The most distinctive residue of this site is a histidine, held in a loop of a (2Fe-2S)-binding protein from Chitinophagia directly after a proline and a leucine. The binder is a nanobody, which meets this surface with its three variable loops, CDR1, CDR2 and CDR3. All structures here are computed models, and every statement about binding is inferred from them; nothing was measured.

Target sequence: MTGIPMQWIKVAENSDALLFNAEQIAVVTVAGQSYCIGRYKEQLFGFAYRCPHAAVPLSDGYIDTHGNVVCPLHFYKFSIVSGRNVSGEGYFLKTWPVECRPDGIYLGLLFTPGPGEDPACG
Starting binder sequence: QVQLVEYGGGSVQAGGYLRLSCVASGSLFGRLSMGWYRQAPGKERELVASITTKVYTDYADSVKGRFTISRDNAKNTVYLQMNSLKPEDTAVYYCAALLISPSGDEYWGQGTQVTVSS

Predicted starting complex, target first:
């Protein structure tokens, strides 16, 4: 992880331009790779598109009341904040920061760290 | 409010086949992830097969290639086709559903007995 620069990629003009499904999960594509953006308590969180266990799209699941995305196939739960497997099966969900800037919604990918910016999307 | 009712259980000789169906009441079927579980006497309940609202499936290793899960949204029904049955498949089979929503409500059928004799 260290030594890989994070890059900030604009994925939408604003939060209303994200195509959230009924479970408040949107899918964005950057360089041919899909990512999820979840909305939880008016904040945006970036996480992997596919469940690390069975590779089913997490956009087909839901975010529970505790901020965990739940895989619809085997119901494994992952914190959308940390990626930790809170149901304890020993997997890990990759997460990425989301920034709400005046000119758009940005996803921070493991290319370039942002210059000291804190996500304040809410 | 979902009620699940299983059909199609019974007794069959090893090498035979059965088809289970599970009918879900109400209007929520399109938002349900569905699965079949089984419990043999003295054993813990185990997942046999699951199917999402978008028709992704998975199976227990012990049934891969022999069992097929499918769903018919027009009939509010999920099926389990069980081929090449073995005595080890003897169990009560339960239909289960998970509502895709923040509450994550679970629904269970009452079960249907499958008995495979050698």
């Amino acid at each position: 992880m260290t030594g890989i620069p994070m890059q900030w990629i604009k994925v939408a003009e604003n939060s209303d331009a994200l195509l959230f499904n009924a479970e408040q999960i949107a899918v964005v594509t950057v360089a041919g790779q899909s990512y999820c953006i979840g909305r939880y308590k008016e904040q945006l969180f970036g996480f992997a598109y596919r469940c690390p266990h069975a590779a089913v799209p997490l956009s087909d699941g839901y975010i529970d009341t505790h901020g965990n995305v739940v895989c619809p196939l085997h119901f494994y739960k992952f914190s959308i904040v940390s990626g930790r497997n809170v149901s304890g099966e020993g997997y890990f969900l990759k997460t990425w920061p989301v920034e709400c800037r005046p000119d758009g919604i940005y996803l921070g990918l493991l290319f370039t760290p942002g210059p000291g910016e804190d996500p304040a999307c809410g | 409010q979902v009620q699940l009712v299983e059909y199609g259980g019974g007794s069959v000789q090893a090498g035979g086949y059965l088809r289970l169906s599970c009918v879900a009441s109400g209007s929520l079927f399109g938002r349900l992830s569905m699965g079949w579980y089984r419990q043999a006497p003295g054993k813990e309940r185990e997942l046999v097969a699951s199917i999402t609202t978008k028709v992704y499936t998975d199976y227990a290793d012990s049934v891969k290639g022999r069992f097929t899960i499918s769903r018919d949204n027009a009939k509010n029904t999920v099926y389990l086709q069980m081929n090449s049955l073995k005595p080890e498949d003897t169990a009560v089979y339960y239909c289960a559903a998970l509502l895709i929503s923040p509450s994550g409500d679970e629904y269970w059928g009452q079960g249907t007995q499958v008995t495979v004799s050698s």

In the starting model, binder Ile100 (CDR3) rests against target Glu23, Gly61, Tyr62 and Pro72, and Leu98 (CDR3) lies on target Phe75. Ser33 (CDR1) hydrogen-bonds through its side chain to the backbone of target Pro72. In CDR2, Thr52 covers target Pro72 and Leu73, Lys54 pairs its charge with target Asp60, Tyr56 covers target Val56 and Pro57, and Asp58 touches target Leu73 and hydrogen-bonds to target His74. Each mutant below is built from the best design so far and compared with it.

If the binder is given p.Ile100Tyr, it will likely bind the target much worse. Residue 100 sits in CDR3, where isoleucine touches target Glu23, Gly61, Tyr62 and Pro72. With tyrosine, the model no longer settles on a trustworthy placement, so no new contacts can be read. The larger, aromatic side chain is probably too big for the space isoleucine fills. The starting design remains the best design so far.

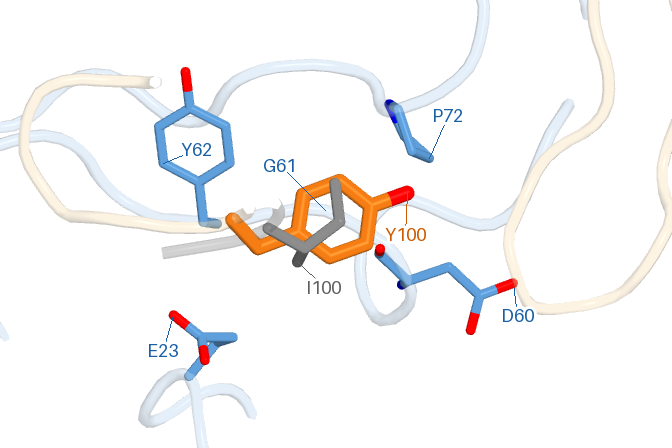
Close-up of p.Ile100Tyr laid onto the earlier design's pose, with the old side chain in gray, the new one in orange and target residues Glu23, Asp60, Gly61, Tyr62 and Pro72 in blue. In every panel, a dashed line is a polar contact in that particular model; the text goes by what most predictions agree on, which may be fewer bonds.

Carrying p.Ser33Phe + p.Ser50Asp, the mutant is probably a much weaker binder than the best design so far. Ser33, in CDR1, hydrogen-bonds to the backbone of target Pro72; Ser50, in CDR2, only grazes target Leu73 and His74. The mutant has no reliable pose. Phenylalanine is bulky and cannot make serine's side-chain hydrogen bond, which may contribute, but the two edits are not separated here. Neither is kept.

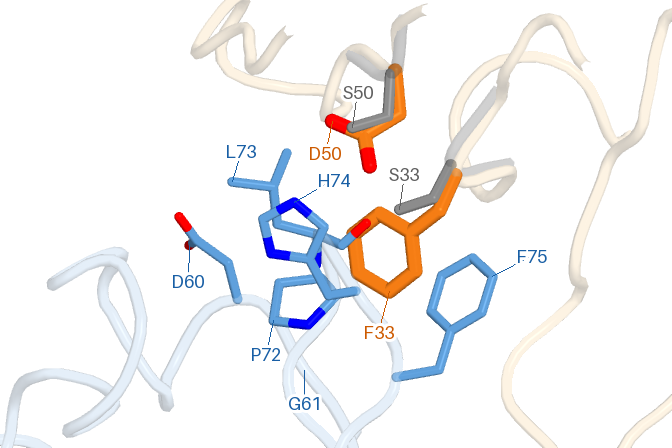
Close-up of p.Ser33Phe + p.Ser50Asp laid onto the earlier design's pose, near target residues Asp60, Gly61, Pro72, Leu73, His74 and Phe75.

Predicted binding is evaluated for p.Ser33Gly, which hurts it badly. This edit removes the CDR1 side chain that hydrogen-bonds to the backbone of target Pro72. Glycine has nothing to replace it with, and the prediction loses its grip on where the binder sits. The missing hydrogen bond is the likely reason. Serine stays at 33.

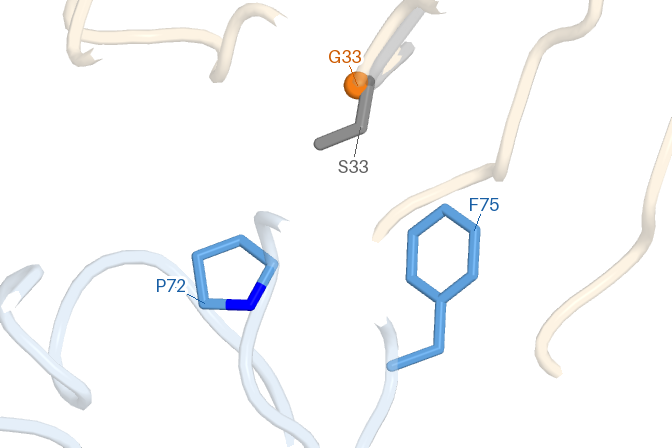
Close-up of p.Ser33Gly, near target residues Pro72 and Phe75.

If the binder is given p.Lys54Glu + p.Ile100Phe, it will likely bind the target much worse. Lys54, in CDR2, forms a salt bridge with target Asp60, while Ile100 fills its CDR3 position against Glu23, Gly61, Tyr62 and Pro72 of the target. No dependable arrangement survives the pair. Glutamate would set a negative charge towards the negative Asp60, a plausible cause, though the share of each edit is unknown. Both are dropped.

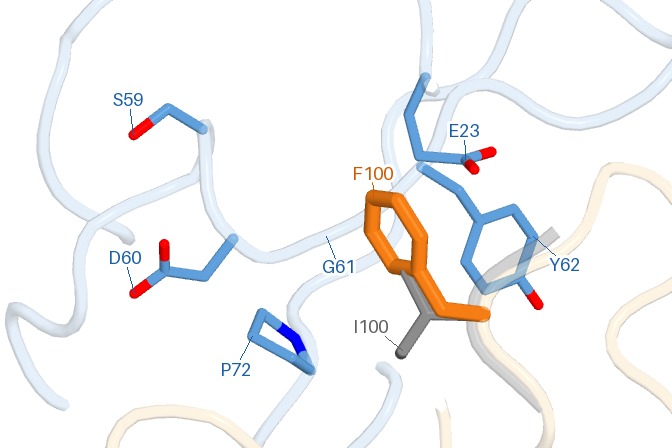
Close-up of p.Ile100Phe laid onto the earlier design's pose, near target residues Glu23, Ser59, Asp60, Gly61, Tyr62 and Pro72.

Carrying p.Ile100Ala, the mutant is probably a much weaker binder than the best design so far. The same CDR3 position now shrinks instead of growing. Isoleucine's contacts with target Glu23, Gly61, Tyr62 and Pro72 give way to a model too uncertain to interpret. Alanine is nonpolar too, so the likely problem is size: it is too small to fill the space. Isoleucine stays.

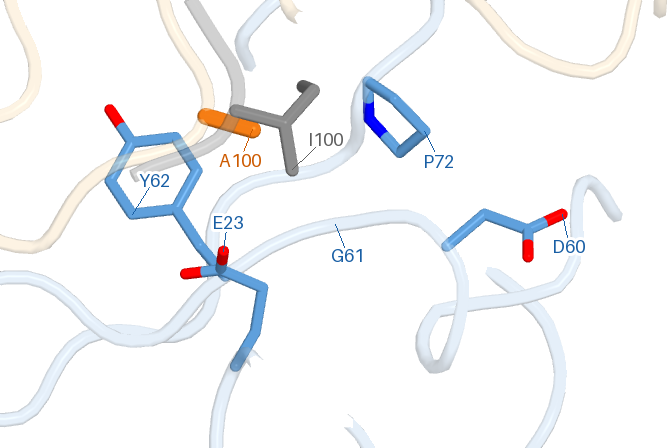
Close-up of p.Ile100Ala, near target residues Glu23, Asp60, Gly61, Tyr62 and Pro72.

Predicted binding is evaluated for p.Ile100Met, which hurts it. Methionine in CDR3 still lies against target Gly61, Tyr62 and Pro72 but gives up Glu23, while the neighboring binder Pro102 picks up a contact with target Asp64. Methionine is nonpolar and closer to isoleucine in size, which may be why the pose holds; its longer, unbranched chain seems a poorer fit. The best design so far is unchanged.

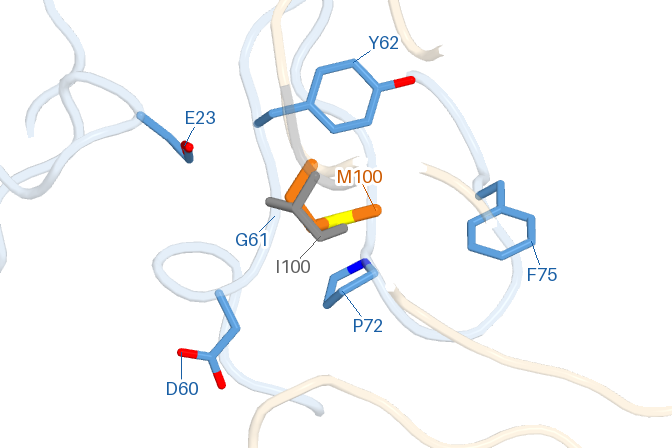
Close-up of p.Ile100Met, near target residues Glu23, Asp60, Gly61, Tyr62, Pro72 and Phe75.

If the binder is given p.Leu98Asn, it will likely bind the target better. Residue 98 is in CDR3, and both the old leucine and the new asparagine lie against target Phe75. The contacts therefore do not explain the gain; possibly a polar side chain suits this spot better than a greasy one. This mutant becomes the best design so far, and Asn98 is carried forward.

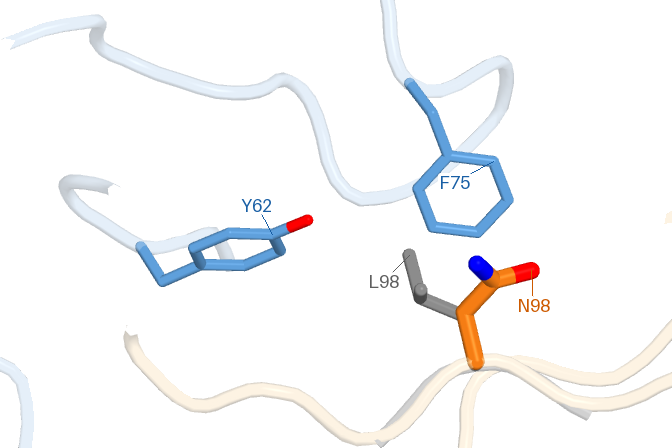
Close-up of p.Leu98Asn, near target residues Tyr62 and Phe75.

Carrying p.Lys54Arg, the mutant is probably no different a binder from the best design so far. Lysine at this CDR2 position touches target Asp60 and forms a salt bridge with it. Arginine keeps the touch, though the salt bridge is no longer seen in the model. Both side chains are long and positively charged, which likely explains why so little changes. Lys54 is retained.

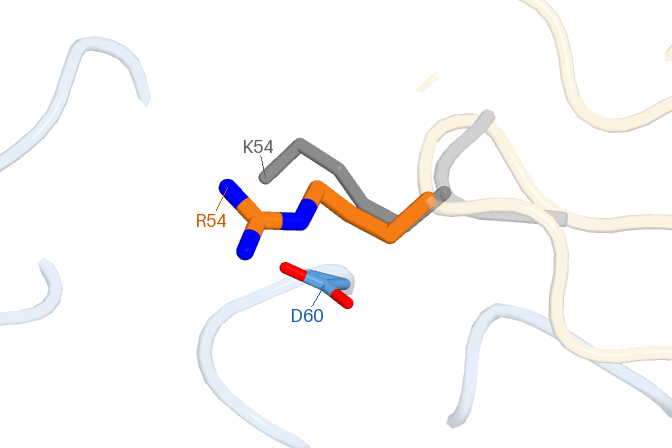
Close-up of p.Lys54Arg, near target residue Asp60.

Predicted binding is evaluated for p.Val55Gly, which helps it. Residue 55 sits in CDR2 between Lys54 and Tyr56, both of which meet the target, yet neither valine nor glycine has a lasting contact of its own. The contacts leave the gain unexplained. Glycine is more flexible, which might let the loop settle better, but that is only a guess. Gly55 joins Asn98 in the best design so far.

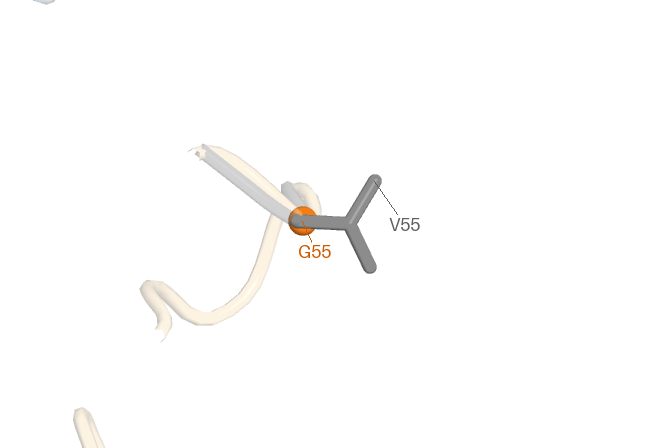
Close-up of p.Val55Gly, where no target residue is close enough to be drawn.

If the binder is given p.Asp58Glu, it will likely bind the target much worse. In CDR2, Asp58 touches target Leu73 and His74 and hydrogen-bonds to His74. Glutamate has the same charge and shows the same contacts in the model, so these do not account for so large a loss. Its extra length is the one plain difference, and the position may not tolerate it. Asp58 stays.

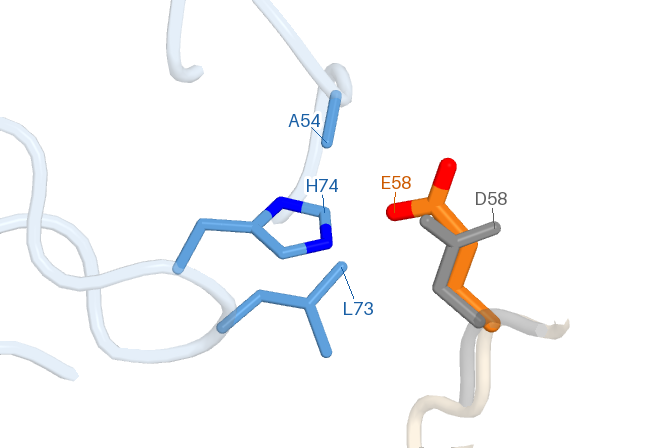
Close-up of p.Asp58Glu, near target residues Ala54, Leu73 and His74.

Carrying p.Gly30Arg + p.Lys54Arg, the mutant is probably a weaker binder than the best design so far. Residue 30, in CDR1, has no lasting target contact as glycine or as arginine. At 54, in CDR2, arginine both touches target Asp60 and keeps the salt bridge. Nothing in these contacts explains the loss. Since p.Lys54Arg alone made no difference in an earlier background, the bulky, charged Arg30 is a suspect, not a proven cause. Neither edit is kept.

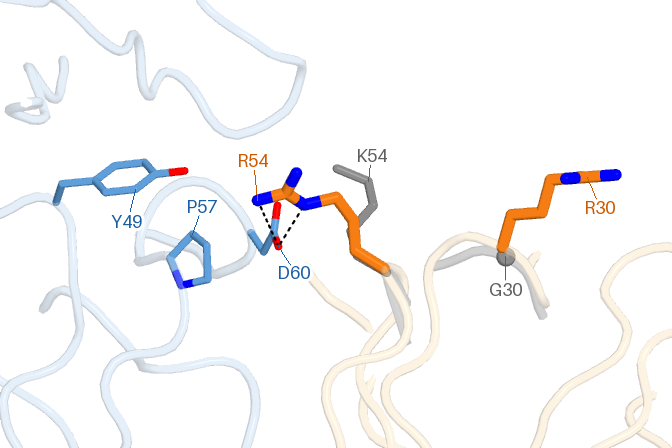
Close-up of p.Gly30Arg + p.Lys54Arg, near target residues Tyr49, Pro57 and Asp60.

Predicted binding is evaluated for p.Ser33Leu, which hurts it badly. In the best design so far, Ser33 of CDR1 hydrogen-bonds to the backbone of target Pro72 and also rests on target Phe75. With leucine, the modelled complex has no placement worth trusting. Leucine is larger and cannot form the hydrogen bond, and either change could be responsible. Serine holds its place.

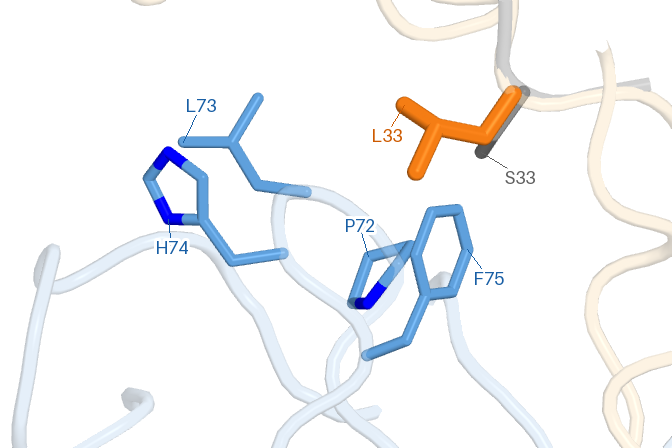
Close-up of p.Ser33Leu laid onto the earlier design's pose, near target residues Pro72, Leu73, His74 and Phe75.

If the binder is given p.Leu99Ile, it will likely bind the target no differently. Residue 99 lies in CDR3 between Asn98 and Ile100, but it has only a marginal contact with target Tyr62, before and after. Leucine and isoleucine are equally greasy and the same size, so a neutral result is unsurprising. Leu99 is left in place.

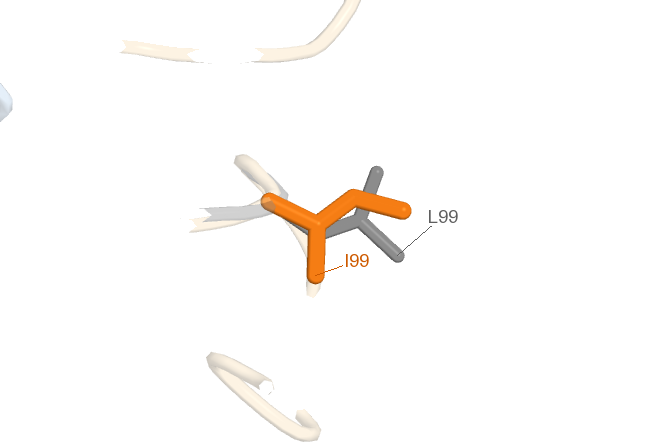
Close-up of p.Leu99Ile, where no target residue is close enough to be drawn.

Carrying p.Ser50Pro + p.Asp105Glu, the mutant is probably a stronger binder than the best design so far. In CDR2, Ser50 hardly meets target Leu73 and His74, whereas Pro50 lies firmly against Leu73. Asp58 gives up its own contact with Leu73 at the same time. Residue 105, in CDR3, has no lasting target contact in either form. Nonpolar proline plausibly suits the greasy Leu73, but the edits are untested apart. Both are carried forward.

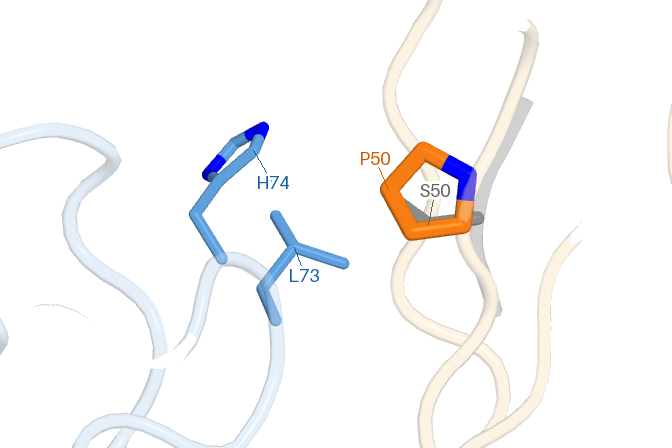
Close-up of p.Ser50Pro, near target residues Leu73 and His74.

Predicted binding is evaluated for p.Ile51Met + p.Ile100Trp, which hurts it badly. Ile51, in CDR2, has a slight contact with target Leu73; Ile100, in CDR3, still fills its place against Glu23, Gly61, Tyr62 and Pro72 of the target. The new pair leaves no clear binding pose. Tryptophan is far larger than isoleucine and may not fit, though Met51 could also contribute. Both isoleucines stay.

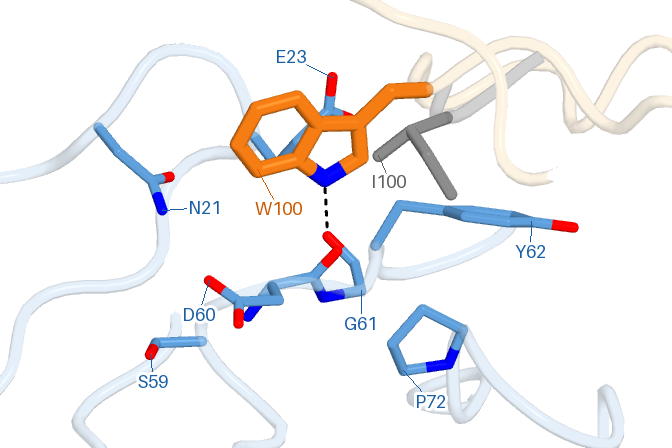
Close-up of p.Ile100Trp, near target residues Asn21, Glu23, Ser59, Asp60, Gly61, Tyr62 and Pro72.

If the binder is given p.Tyr56Arg + p.Ser101Gln, it will likely bind the target much worse. Tyr56, in CDR2, covers target Val56 and Pro57, and Ser101, in CDR3, skims Glu23 and Tyr62. After the edits, the binder's position becomes uncertain. Arginine trades an aromatic ring for a charged chain beside two nonpolar residues, a likely mismatch, but the effect of Gln101 is not isolated. The best design so far keeps Tyr56 and Ser101.

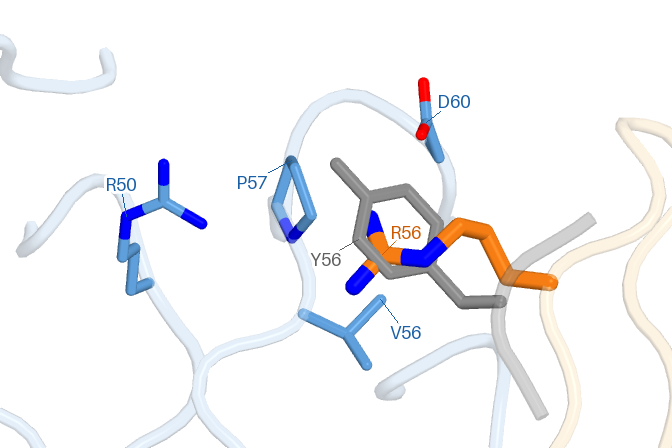
Close-up of p.Tyr56Arg, near target residues Arg50, Val56, Pro57 and Asp60.

Carrying p.Thr52Leu + p.Pro102Ile, the mutant is probably a much weaker binder than the best design so far. Thr52, in CDR2, lies on target Pro72 and Leu73; Pro102, in CDR3, lies on target Asp64. The model of the mutant gives no firm pose. Leucine is greasy like its target neighbors, so polarity alone does not predict this loss; its added bulk may matter. Which edit does the harm is unknown, and neither is adopted.

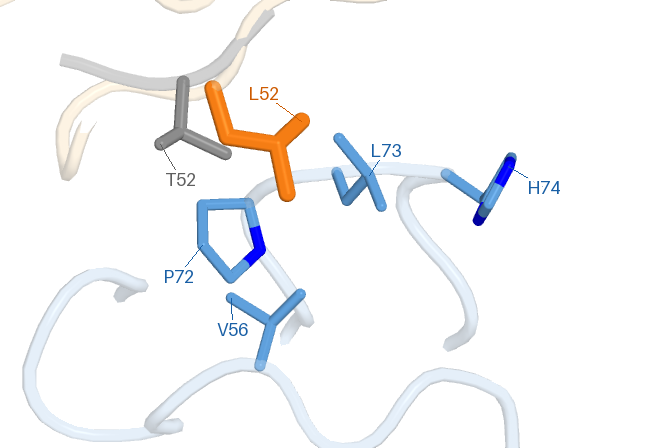
Close-up of p.Thr52Leu laid onto the earlier design's pose, near target residues Val56, Pro72, Leu73 and His74.

Predicted binding is evaluated for p.Lys54Arg + p.Asn98Leu, which hurts it. In CDR2, arginine keeps the salt bridge with target Asp60 and adds closer contact. In CDR3, the restored leucine touches target Tyr62 as well as Phe75, while Pro102 loses target Asp64. More contact at both edited positions thus comes with weaker predicted binding. The return of a greasy residue at 98 fits the earlier gain from asparagine, but the pair cannot prove it. Lys54 and Asn98 remain.

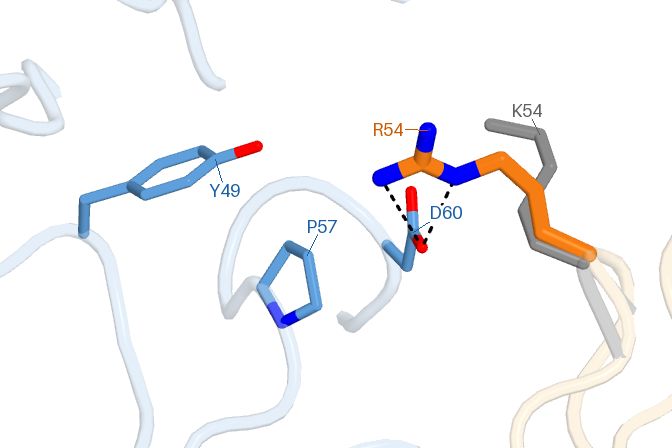
Close-up of p.Lys54Arg, near target residues Tyr49, Pro57 and Asp60.

If the binder is given p.Pro102Leu + p.Gly104Asp, it will likely bind the target much worse. Both residues are in CDR3. Pro102 moves from touching target Asp64 to touching Thr65 once it is leucine. Asp104 gains a hydrogen bond and close contact with target Tyr62, where Gly104 had only a faint touch, but it also brings a negative charge near the negative Asp64. Ile100 loses Glu23. Charge repulsion may outweigh the new bond, though Leu102 could share the blame. Neither edit is kept.

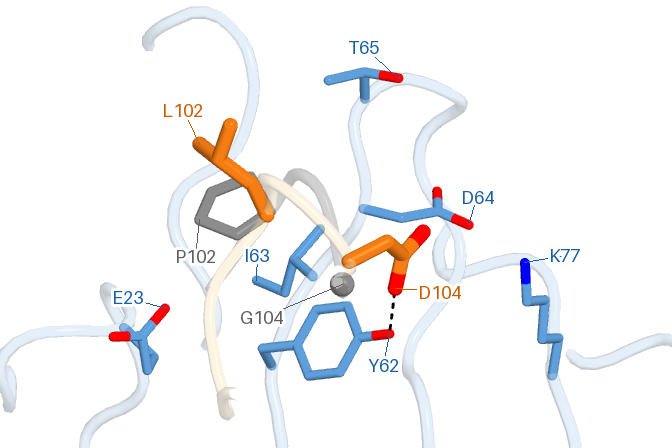
Close-up of p.Pro102Leu + p.Gly104Asp, near target residues Glu23, Tyr62, Ile63, Asp64, Thr65 and Lys77.

The overall best is therefore the p.Ser50Pro + p.Asp105Glu mutant, which also carries Asn98 and Gly55. It is predicted to bind much better than the starting design, and its modelled interface is a confident one.

Final binder sequence: QVQLVEYGGGSVQAGGYLRLSCVASGSLFGRLSMGWYRQAPGKERELVAPITTKGYTDYADSVKGRFTISRDNAKNTVYLQMNSLKPEDTAVYYCAANLISPSGEEYWGQGTQVTVSS

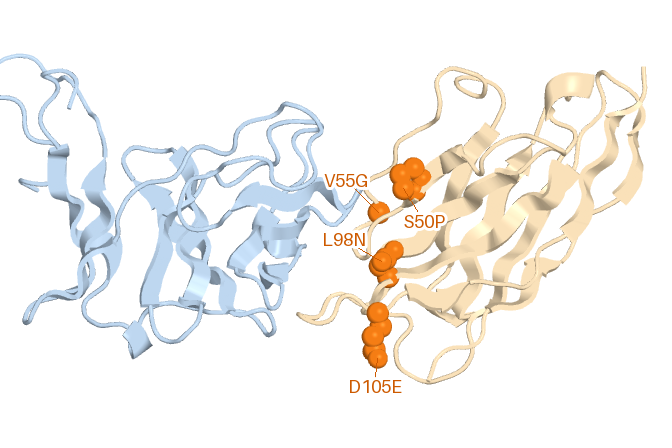
The whole final complex, with the target in pale blue, the binder in pale orange and the side chains that differ from the start as orange spheres.

For this target, the predictions favor a binder that keeps isoleucine at 100, against target Glu23, Gly61, Tyr62 and Pro72. Alanine, methionine and tyrosine each lose ground alone, and phenylalanine and tryptophan do so in company, so a mid-sized, branched, nonpolar side chain looks best. Position 33 wants serine, small and able to hydrogen-bond to the backbone of target Pro72; glycine and leucine both fail there. Position 58 wants aspartate beside target His74, as even glutamate is predicted to be much worse.

Position 54 calls for a positive charge facing target Asp60. Lysine is the safe choice: arginine matches it alone, but both pairs containing arginine fare worse. In the final model, binder Arg31 adds a second charge pairing, with target Glu23. Asparagine is favored over leucine at 98, on target Phe75, and glycine over valine at 55, though the contacts explain neither. Proline at 50, against target Leu73, is favored only together with Glu105.

Tyr56 on target Val56 and Pro57, Thr52 on Pro72 and Leu73, and Pro102 by Asp64 are best left alone, although their replacements were only tried in pairs. The main things to avoid are oversized or undersized side chains at 100, loss of the hydrogen bond at 33 and, more tentatively, new negative charge near target Asp60 or Asp64. Added contact is no guarantee either: some mutants touch more of the target and are still predicted to bind it less well.